User: The target is an Imm1 family immunity protein from Allokutzneria, possibly one domain of it: MTINVAWQTRHTGAWTTTRVEIGDPADIPAMLQRLETEQGLDATAVHLDRPRIAPHDHPDHDLRFGVRRRDGGCVGAIFFADTAGSWVTLGEGPEEGPVYAEMEFPARCEVSLNQLEGALIEFLRTRQRPTTVDWQPIE

The starting minibinder is: KDLTEEEYEEAFEEFISEYGDEFGVDEDDVDELYYLFAYDSEDVEKNYILRKMYTAFRRFLLKYARQ

Predicted structure:
């Protein structure tokens, strides 16, 4: 099982894209730490063992996630979409969105870093929308 | 659900009609953008706006494939 993770980092006057392939669940915490340290934007994950949509082999899902430092430690959120629906994690905060400067991350989307890690590890293992967090449906 | 090439083209045209102005798409560039998304999508990573637009299109395509 392998996921392809990518994000963008803004430097003075330029953007760079980081892309990593992850097959070992033990690499998920390190990837999240790197994402937070780099303050990466627009993080996405594609599960390489899921089917593709004909005719041009696009992924059949869209997983986006964010991590940020807050008082008391890091928090994060996941957006997940497939052909059945779209959802975002449901957690305690923040009281207002959008979070991470993205429209798909509304109020009350944030979960703990441990929940984010566990959810991404589950996605790697199962290819499916994680069950270890709560979800709110979105349009 | 898999799409025919015709359905894919319709989904792309509808995406541009609904979101093209938001991303600043010039009508003269639409055909080039179609070929980029359909055939050369790895190249979108070279441009921040193209990557965001492509990702929005992928989400739109999922919704289109539901119906």

Reply: All structures and binding effects here are model predictions, so experiments could show something different.

User: Would A38I+Y48I+L61Q+L62N strengthen the binder's predicted grip on the target?

Reply: No, the predicted grip is far weaker, with no reliable bound arrangement. Originally, binder Ala38 contacts target His56, Tyr48 contacts target Gln8, Trp15 and Asp42, Leu61 rests on target His58, and Leu62 on target Asp60, His61, Ala81 and Asp82. Making both leucines polar may spoil their packing, but no mutation is isolated. The starting design stays the template, our best so far.

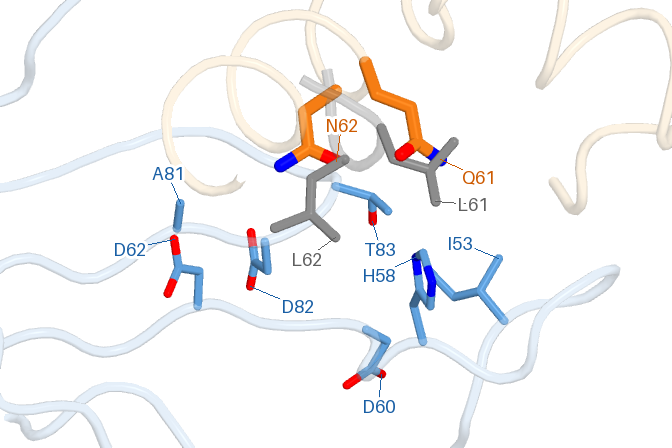
Binder L62N and L61Q near target His58, Asp60, Ala81 and Asp82, with old side chains gray, new ones orange and target residues blue. Dashes in these pictures mark polar contacts in a single prediction; the text counts only contacts that most of the models share.

User: Is the K52R variant expected to be a poorer binder than the template?

Reply: No, it is predicted to be equivalent, so the template stays. In the binder's third helix, Lys52 forms salt bridges with target Asp42 and Glu102. Arginine keeps the charge but pairs only with Glu102, suggesting the Asp42 pairing is dispensable here.

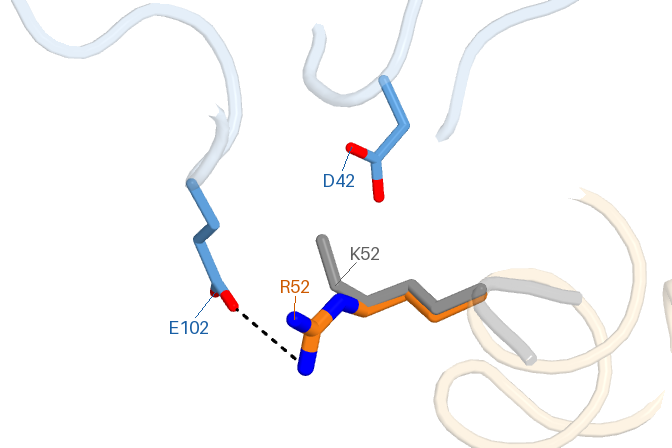
Binder K52R beside target Asp42 and Glu102.

User: Good or bad for predicted binding: D2L+Y8N+Y39Q+R58F?

Reply: Very bad, by the prediction. Binder Leu2 loses aspartate's hydrogen bond to the target's Ala54 backbone. Binder Asn8 still reaches the target's Pro55 and His56 but gives up tyrosine's hold on His58, while Gln39 slips off that same His56. Binder Phe58 packs in place but lacks arginine's bonds to target His61 and Asp62. Any of these losses could contribute.

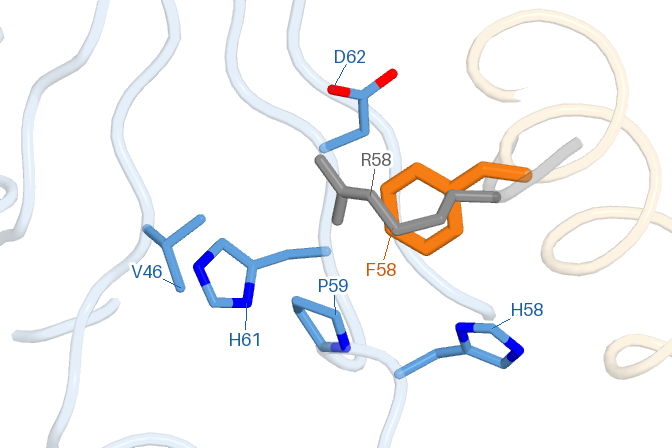
Binder R58F among target Pro59, His61 and Asp62.

User: Tell me if K63E compromises predicted binding.

Reply: No, modelled binding is intact but no better, so lysine stays. Binder Lys63 only grazes target Glu139, and glutamate only grazes target Ser86 and Glu139. That peripheral position probably explains why reversing the charge matters so little.

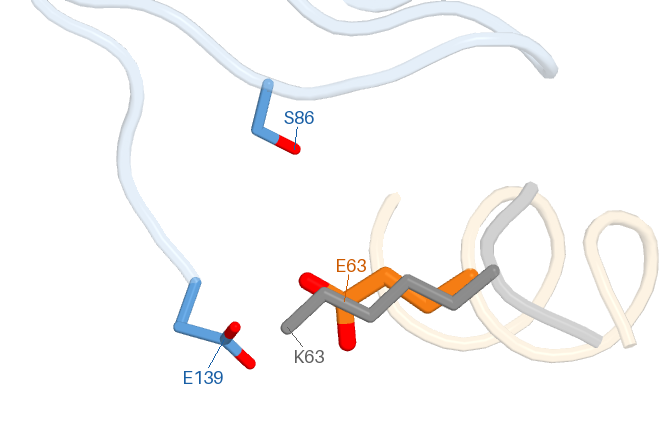
Binder K63E near target Ser86 and Glu139.

User: I'm tempted to drop E5K from the panel. Would that mean missing a better predicted binder?

Reply: No, it is predicted to bind about the same. Glu5, in the binder's first helix, hydrogen-bonds to target His56, whereas lysine merely brushes target Pro55. That bond appears to add little.

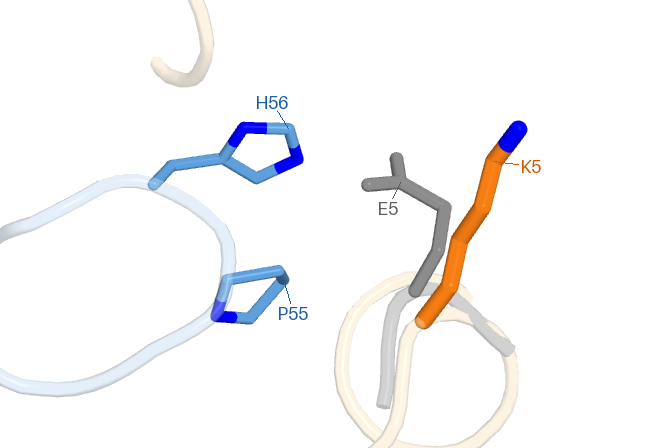
Binder E5K near target Pro55 and His56.

User: If we introduced R51Q+T55P+R58K+L62Q, should we expect the binder to improve?

Reply: No, expect a steep decline, with no dependable complex predicted. All these mutations sit in the binder's third helix, where Arg51 bonds to target Ala6, Asp42 and Thr44, Thr55 meets target Arg64, Arg58 pairs with target Asp62, and Leu62 packs by target Ala81. Proline could distort the helix, though the other changes may matter as much.

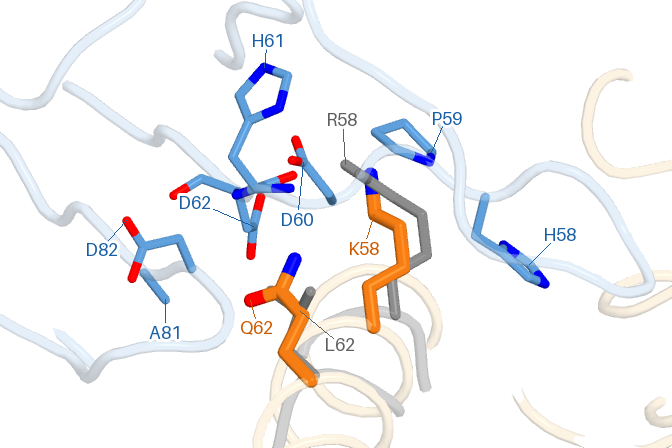
Binder L62Q and R58K near target Pro59, Asp60, His61, Asp62 and Ala81.

User: Would F37R strengthen the modelled grip?

Reply: No, it is predicted to weaken it. Phe37, in the binder's second helix, hardly reaches target His58. Arginine packs against and hydrogen-bonds to target His56, but binder Ala38 and Tyr39 lose their contacts with that histidine. The new interaction seems to cost more than it supplies.

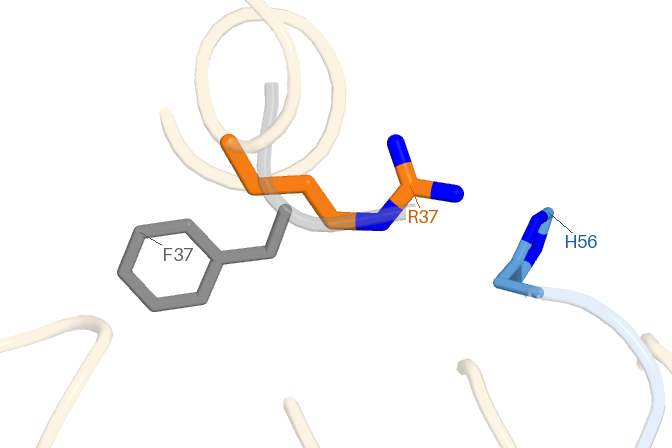
Binder F37R beside target His56.

User: Is L3I+A38E+R51K+R59D a poorer predicted binder than the template?

Reply: Yes, it is computed to be poorer. Binder Ile3 loses the backbone hydrogen bond to target Ala54, Glu38 still contacts target His56, and Lys51 lacks arginine's bonds to target Ala6 and Thr44. Binder Asp59 turns a repulsion with target Arg64 into a salt bridge, but loses target Glu104 and sits near the like-charged target Asp62. With both charges nearby, reversal may just move the conflict, though its own effect is unknown.

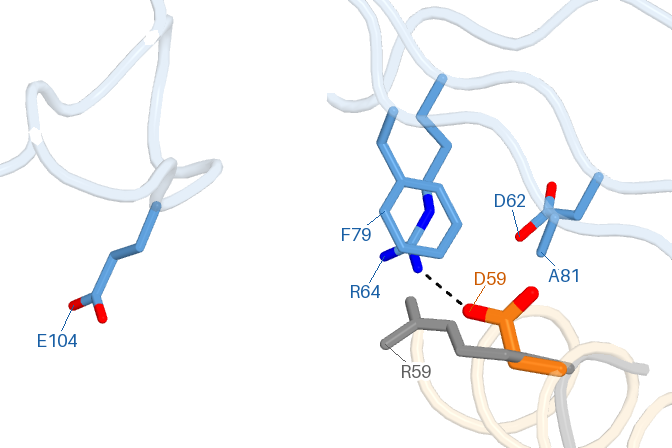
Binder R59D among target Asp62, Arg64, Phe79 and Glu104.

User: Good or bad for predicted binding: D2R+E5Q+K52F+L61F?

Reply: Bad, in the model. Binder Arg2 loses the hydrogen bond to target Ala54, and Phe52 gives up lysine's salt bridges with target Asp42 and Glu102. Binder Gln5 still bonds to target His56, and Phe61 adds packing on target Ile53. The lost polar contacts plausibly outweigh that gain.

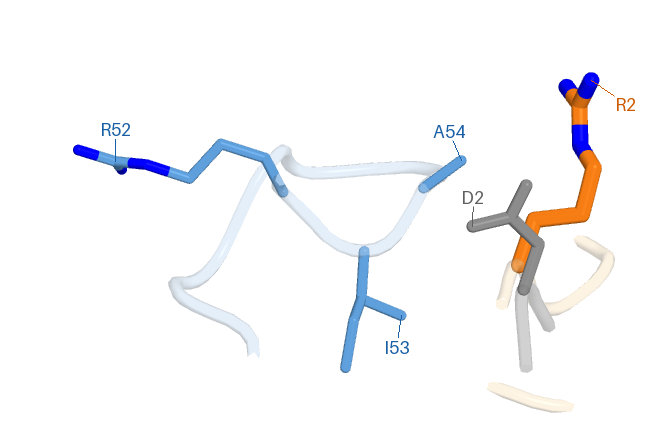
Binder D2R near target Arg52, Ile53 and Ala54.

User: Tell me if L62K compromises predicted binding.

Reply: Yes, predicted binding is severely compromised, and the binder finds no convincing placement. This mutation stands alone, so it shows that binder Leu62 matters. Lysine might seem suited to target Asp60 and Asp82, but leucine packs against them and against target His61 and Ala81. The spot apparently needs a nonpolar fit more than an opposite charge.

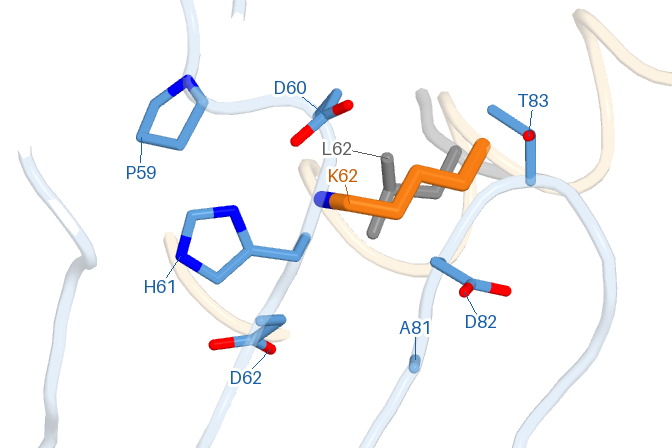
Binder L62K among target Asp60, His61, Ala81 and Asp82.

User: I'm tempted to drop L3E+E5N+Y8R+E45P. Would I miss a better predicted binder?

Reply: No, drop it; predicted binding falls sharply and the bound geometry is uncertain. In the template, binder Leu3, Glu5 and Tyr8 hold the target loop from Ala54 to His58, while binder Glu45 bonds to target Thr17 and Arg19. Removing the aromatic ring or putting proline in the second helix could each be costly.

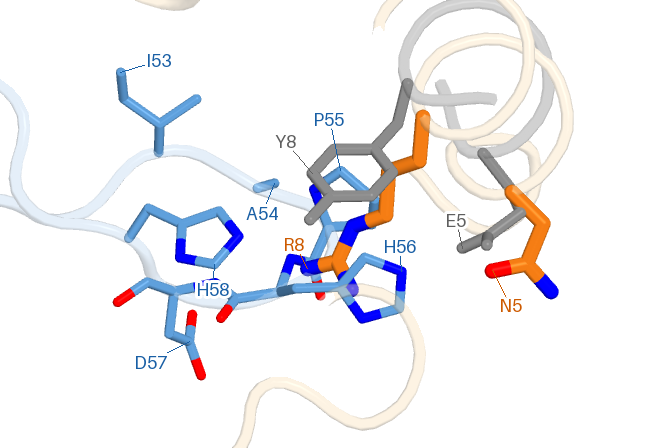
Binder Y8R and E5N, laid onto the template's pose, near target Pro55, His56 and His58.

User: If we introduced A65L, should we expect the binder to improve?

Reply: Yes, improvement is expected, and this candidate becomes the template. Ala65, near the end of the binder's third helix, scarcely reaches target Thr83. Leucine packs on both Thr83 and target Ile53, probably filling space that alanine leaves empty. The gain comes despite binder Arg66 losing its hydrogen bond to the target's Thr83 backbone.

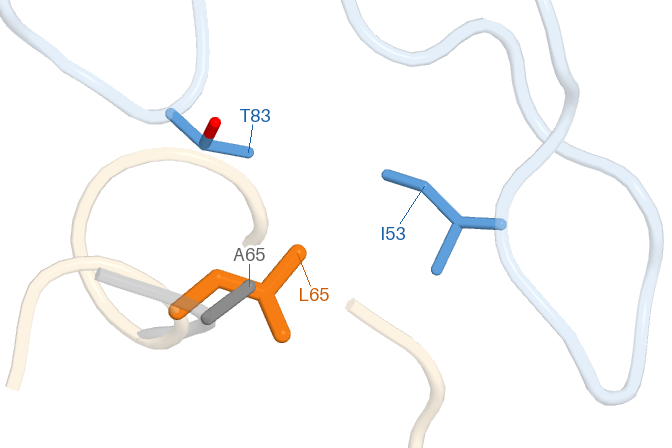
Binder A65L with target Ile53 and Thr83.

User: Would Y48N+R51Y+L61A+K63A strengthen the modelled grip?

Reply: No, the predicted grip weakens. Binder Asn48 bonds to target Gln8 but loses the bond Tyr48 makes to target Glu102 in this template. Binder Tyr51 still packs on target Gln8, without arginine's hydrogen bonds. Binder Ala61 and Ala63 lose touch with target His58 and Glu139 respectively, and binder Tyr54 also leaves that histidine. The cost may be spread across these losses.

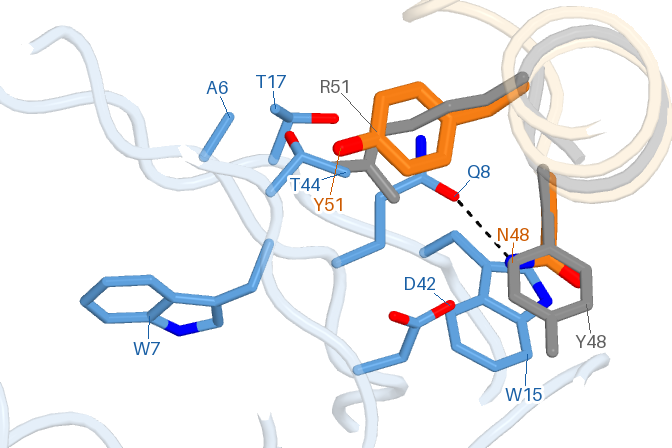
Binder R51Y and Y48N near target Ala6, Gln8, Trp15, Asp42 and Thr44.

User: Is the R66Y variant a poorer predicted binder than the template?

Reply: Yes, it is modelled as poorer. Binder Arg66 hydrogen-bonds to target Ser86 and the backbone of target Asp82 and Gly85. Tyrosine packs on target Thr83 and Ala84 but makes none of those bonds. This turn seems to favor arginine's spread of hydrogen-bond donors over an aromatic surface.

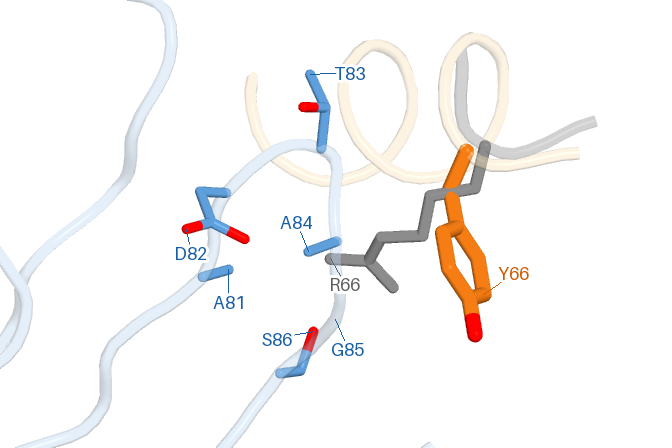
Binder R66Y beside the target stretch from Ala81 to Ser86.

User: Good or bad for predicted binding: A38V+E45Q+F57Y+L61A?

Reply: Very bad, with no trustworthy complex predicted. In the template, binder Ala38 sits against target His56, Glu45 pairs with target Arg19, Phe57 skims target His58, and Leu61 packs on it. Neutralizing the salt bridge and trimming the leucine could both hurt, but the old contacts cannot explain the size of the drop.

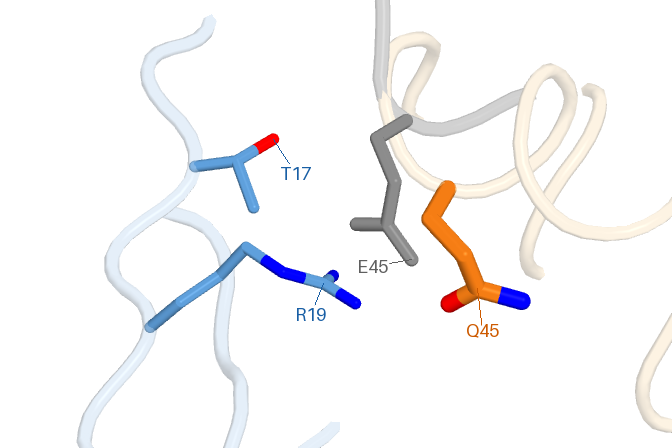
Binder E45Q near target Thr17 and Arg19.

User: Tell me if K46D+N47H+R58H+L65Q compromises predicted binding.

Reply: It doesn't; it strengthens predicted binding, and all these mutations enter the template. In a binder loop, Asp46 hydrogen-bonds to target Thr17 where lysine had no lasting contact, while His47 loses asparagine's faint touch on target Gln8. Binder His58 still packs on target Pro59, bonds to its backbone instead of target His61's, and packs on target Asp62. Binder Gln65 keeps leucine's contacts with target Ile53 and Thr83, suggesting that reach matters more there than hydrophobicity. No single mutation can take the credit.

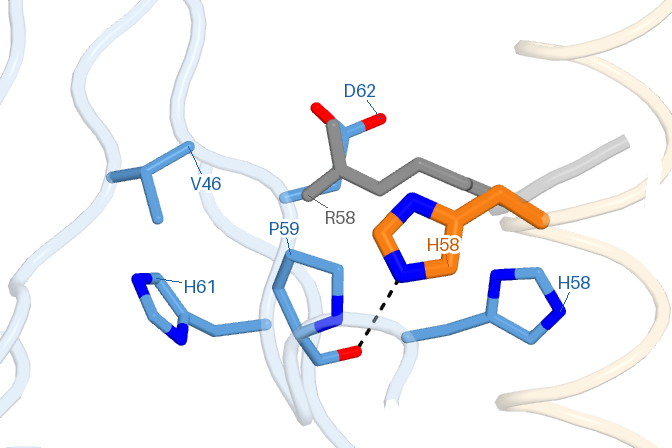
Binder R58H among target Pro59, His61 and Asp62.

User: I'm tempted to drop S41V+Y48K+L62S+R66W. Would I miss a better predicted binder?

Reply: No, drop it; predicted binding declines steeply, with no well-defined complex. Binder Ser41 is marginal to target His58, but binder Tyr48 packs on target Trp15 and Glu102, Leu62 fills the spot by target Ala81, and Arg66 bonds to the neighboring target turn. The last two were each sensitive when mutated alone, making them likely contributors.

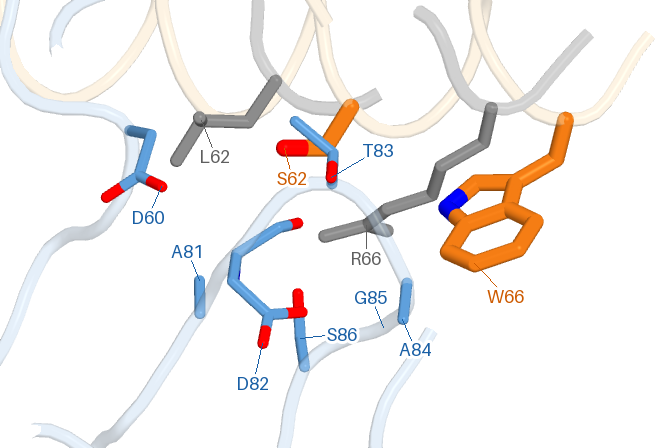
Binder L62S and R66W, laid onto the template's pose, near target Asp60, Ala81, Asp82, Gly85 and Ser86.

User: Which design is best overall, and what does this target want from a binder?

Reply: The best carries K46D+N47H+R58H+A65Q relative to the start. It is predicted to bind far better, with a confidently modelled interface: KDLTEEEYEEAFEEFISEYGDEFGVDEDDVDELYYLFAYDSEDVEDHYILRKMYTAFHRFLLKYQRQ

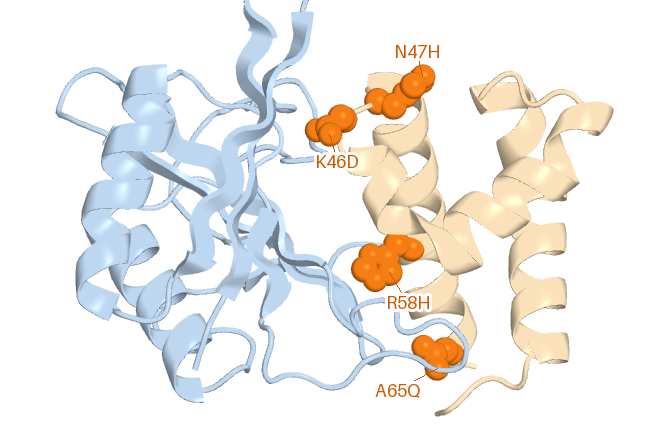
The final complex, with the target pale blue, the binder pale orange and side chains that differ from the start as orange spheres.

The predictions favor an interface carried largely by the binder's third helix. The clearest evidence supports nonpolar Leu62 against target Asp60, His61, Ala81 and Asp82, the hydrogen-bond donors of Arg66 at the target's Asp82 to Ser86 turn, and a side chain at binder position 65 long enough to reach target Ile53 and Thr83, such as leucine or glutamine.

Evidence from combined mutations is less certain. It favors binder Tyr8, small Ala38 and Leu61 around target His56 and His58, binder Tyr48 on target Trp15, and binder Arg51 and a positive residue at 52 near target Asp42 and Glu102. Acidic binder Glu45 and Asp46 suit target Arg19 and Thr17, and binder His58 fits by target Pro59. Binder positions 5 and 63 each tolerate charge reversal.

The predictions argue against polar or charged replacements for binder Leu62, an aromatic ring in place of Arg66, an arginine at 37 that displaces existing contacts with target His56, and, more tentatively, prolines in the contacting helices.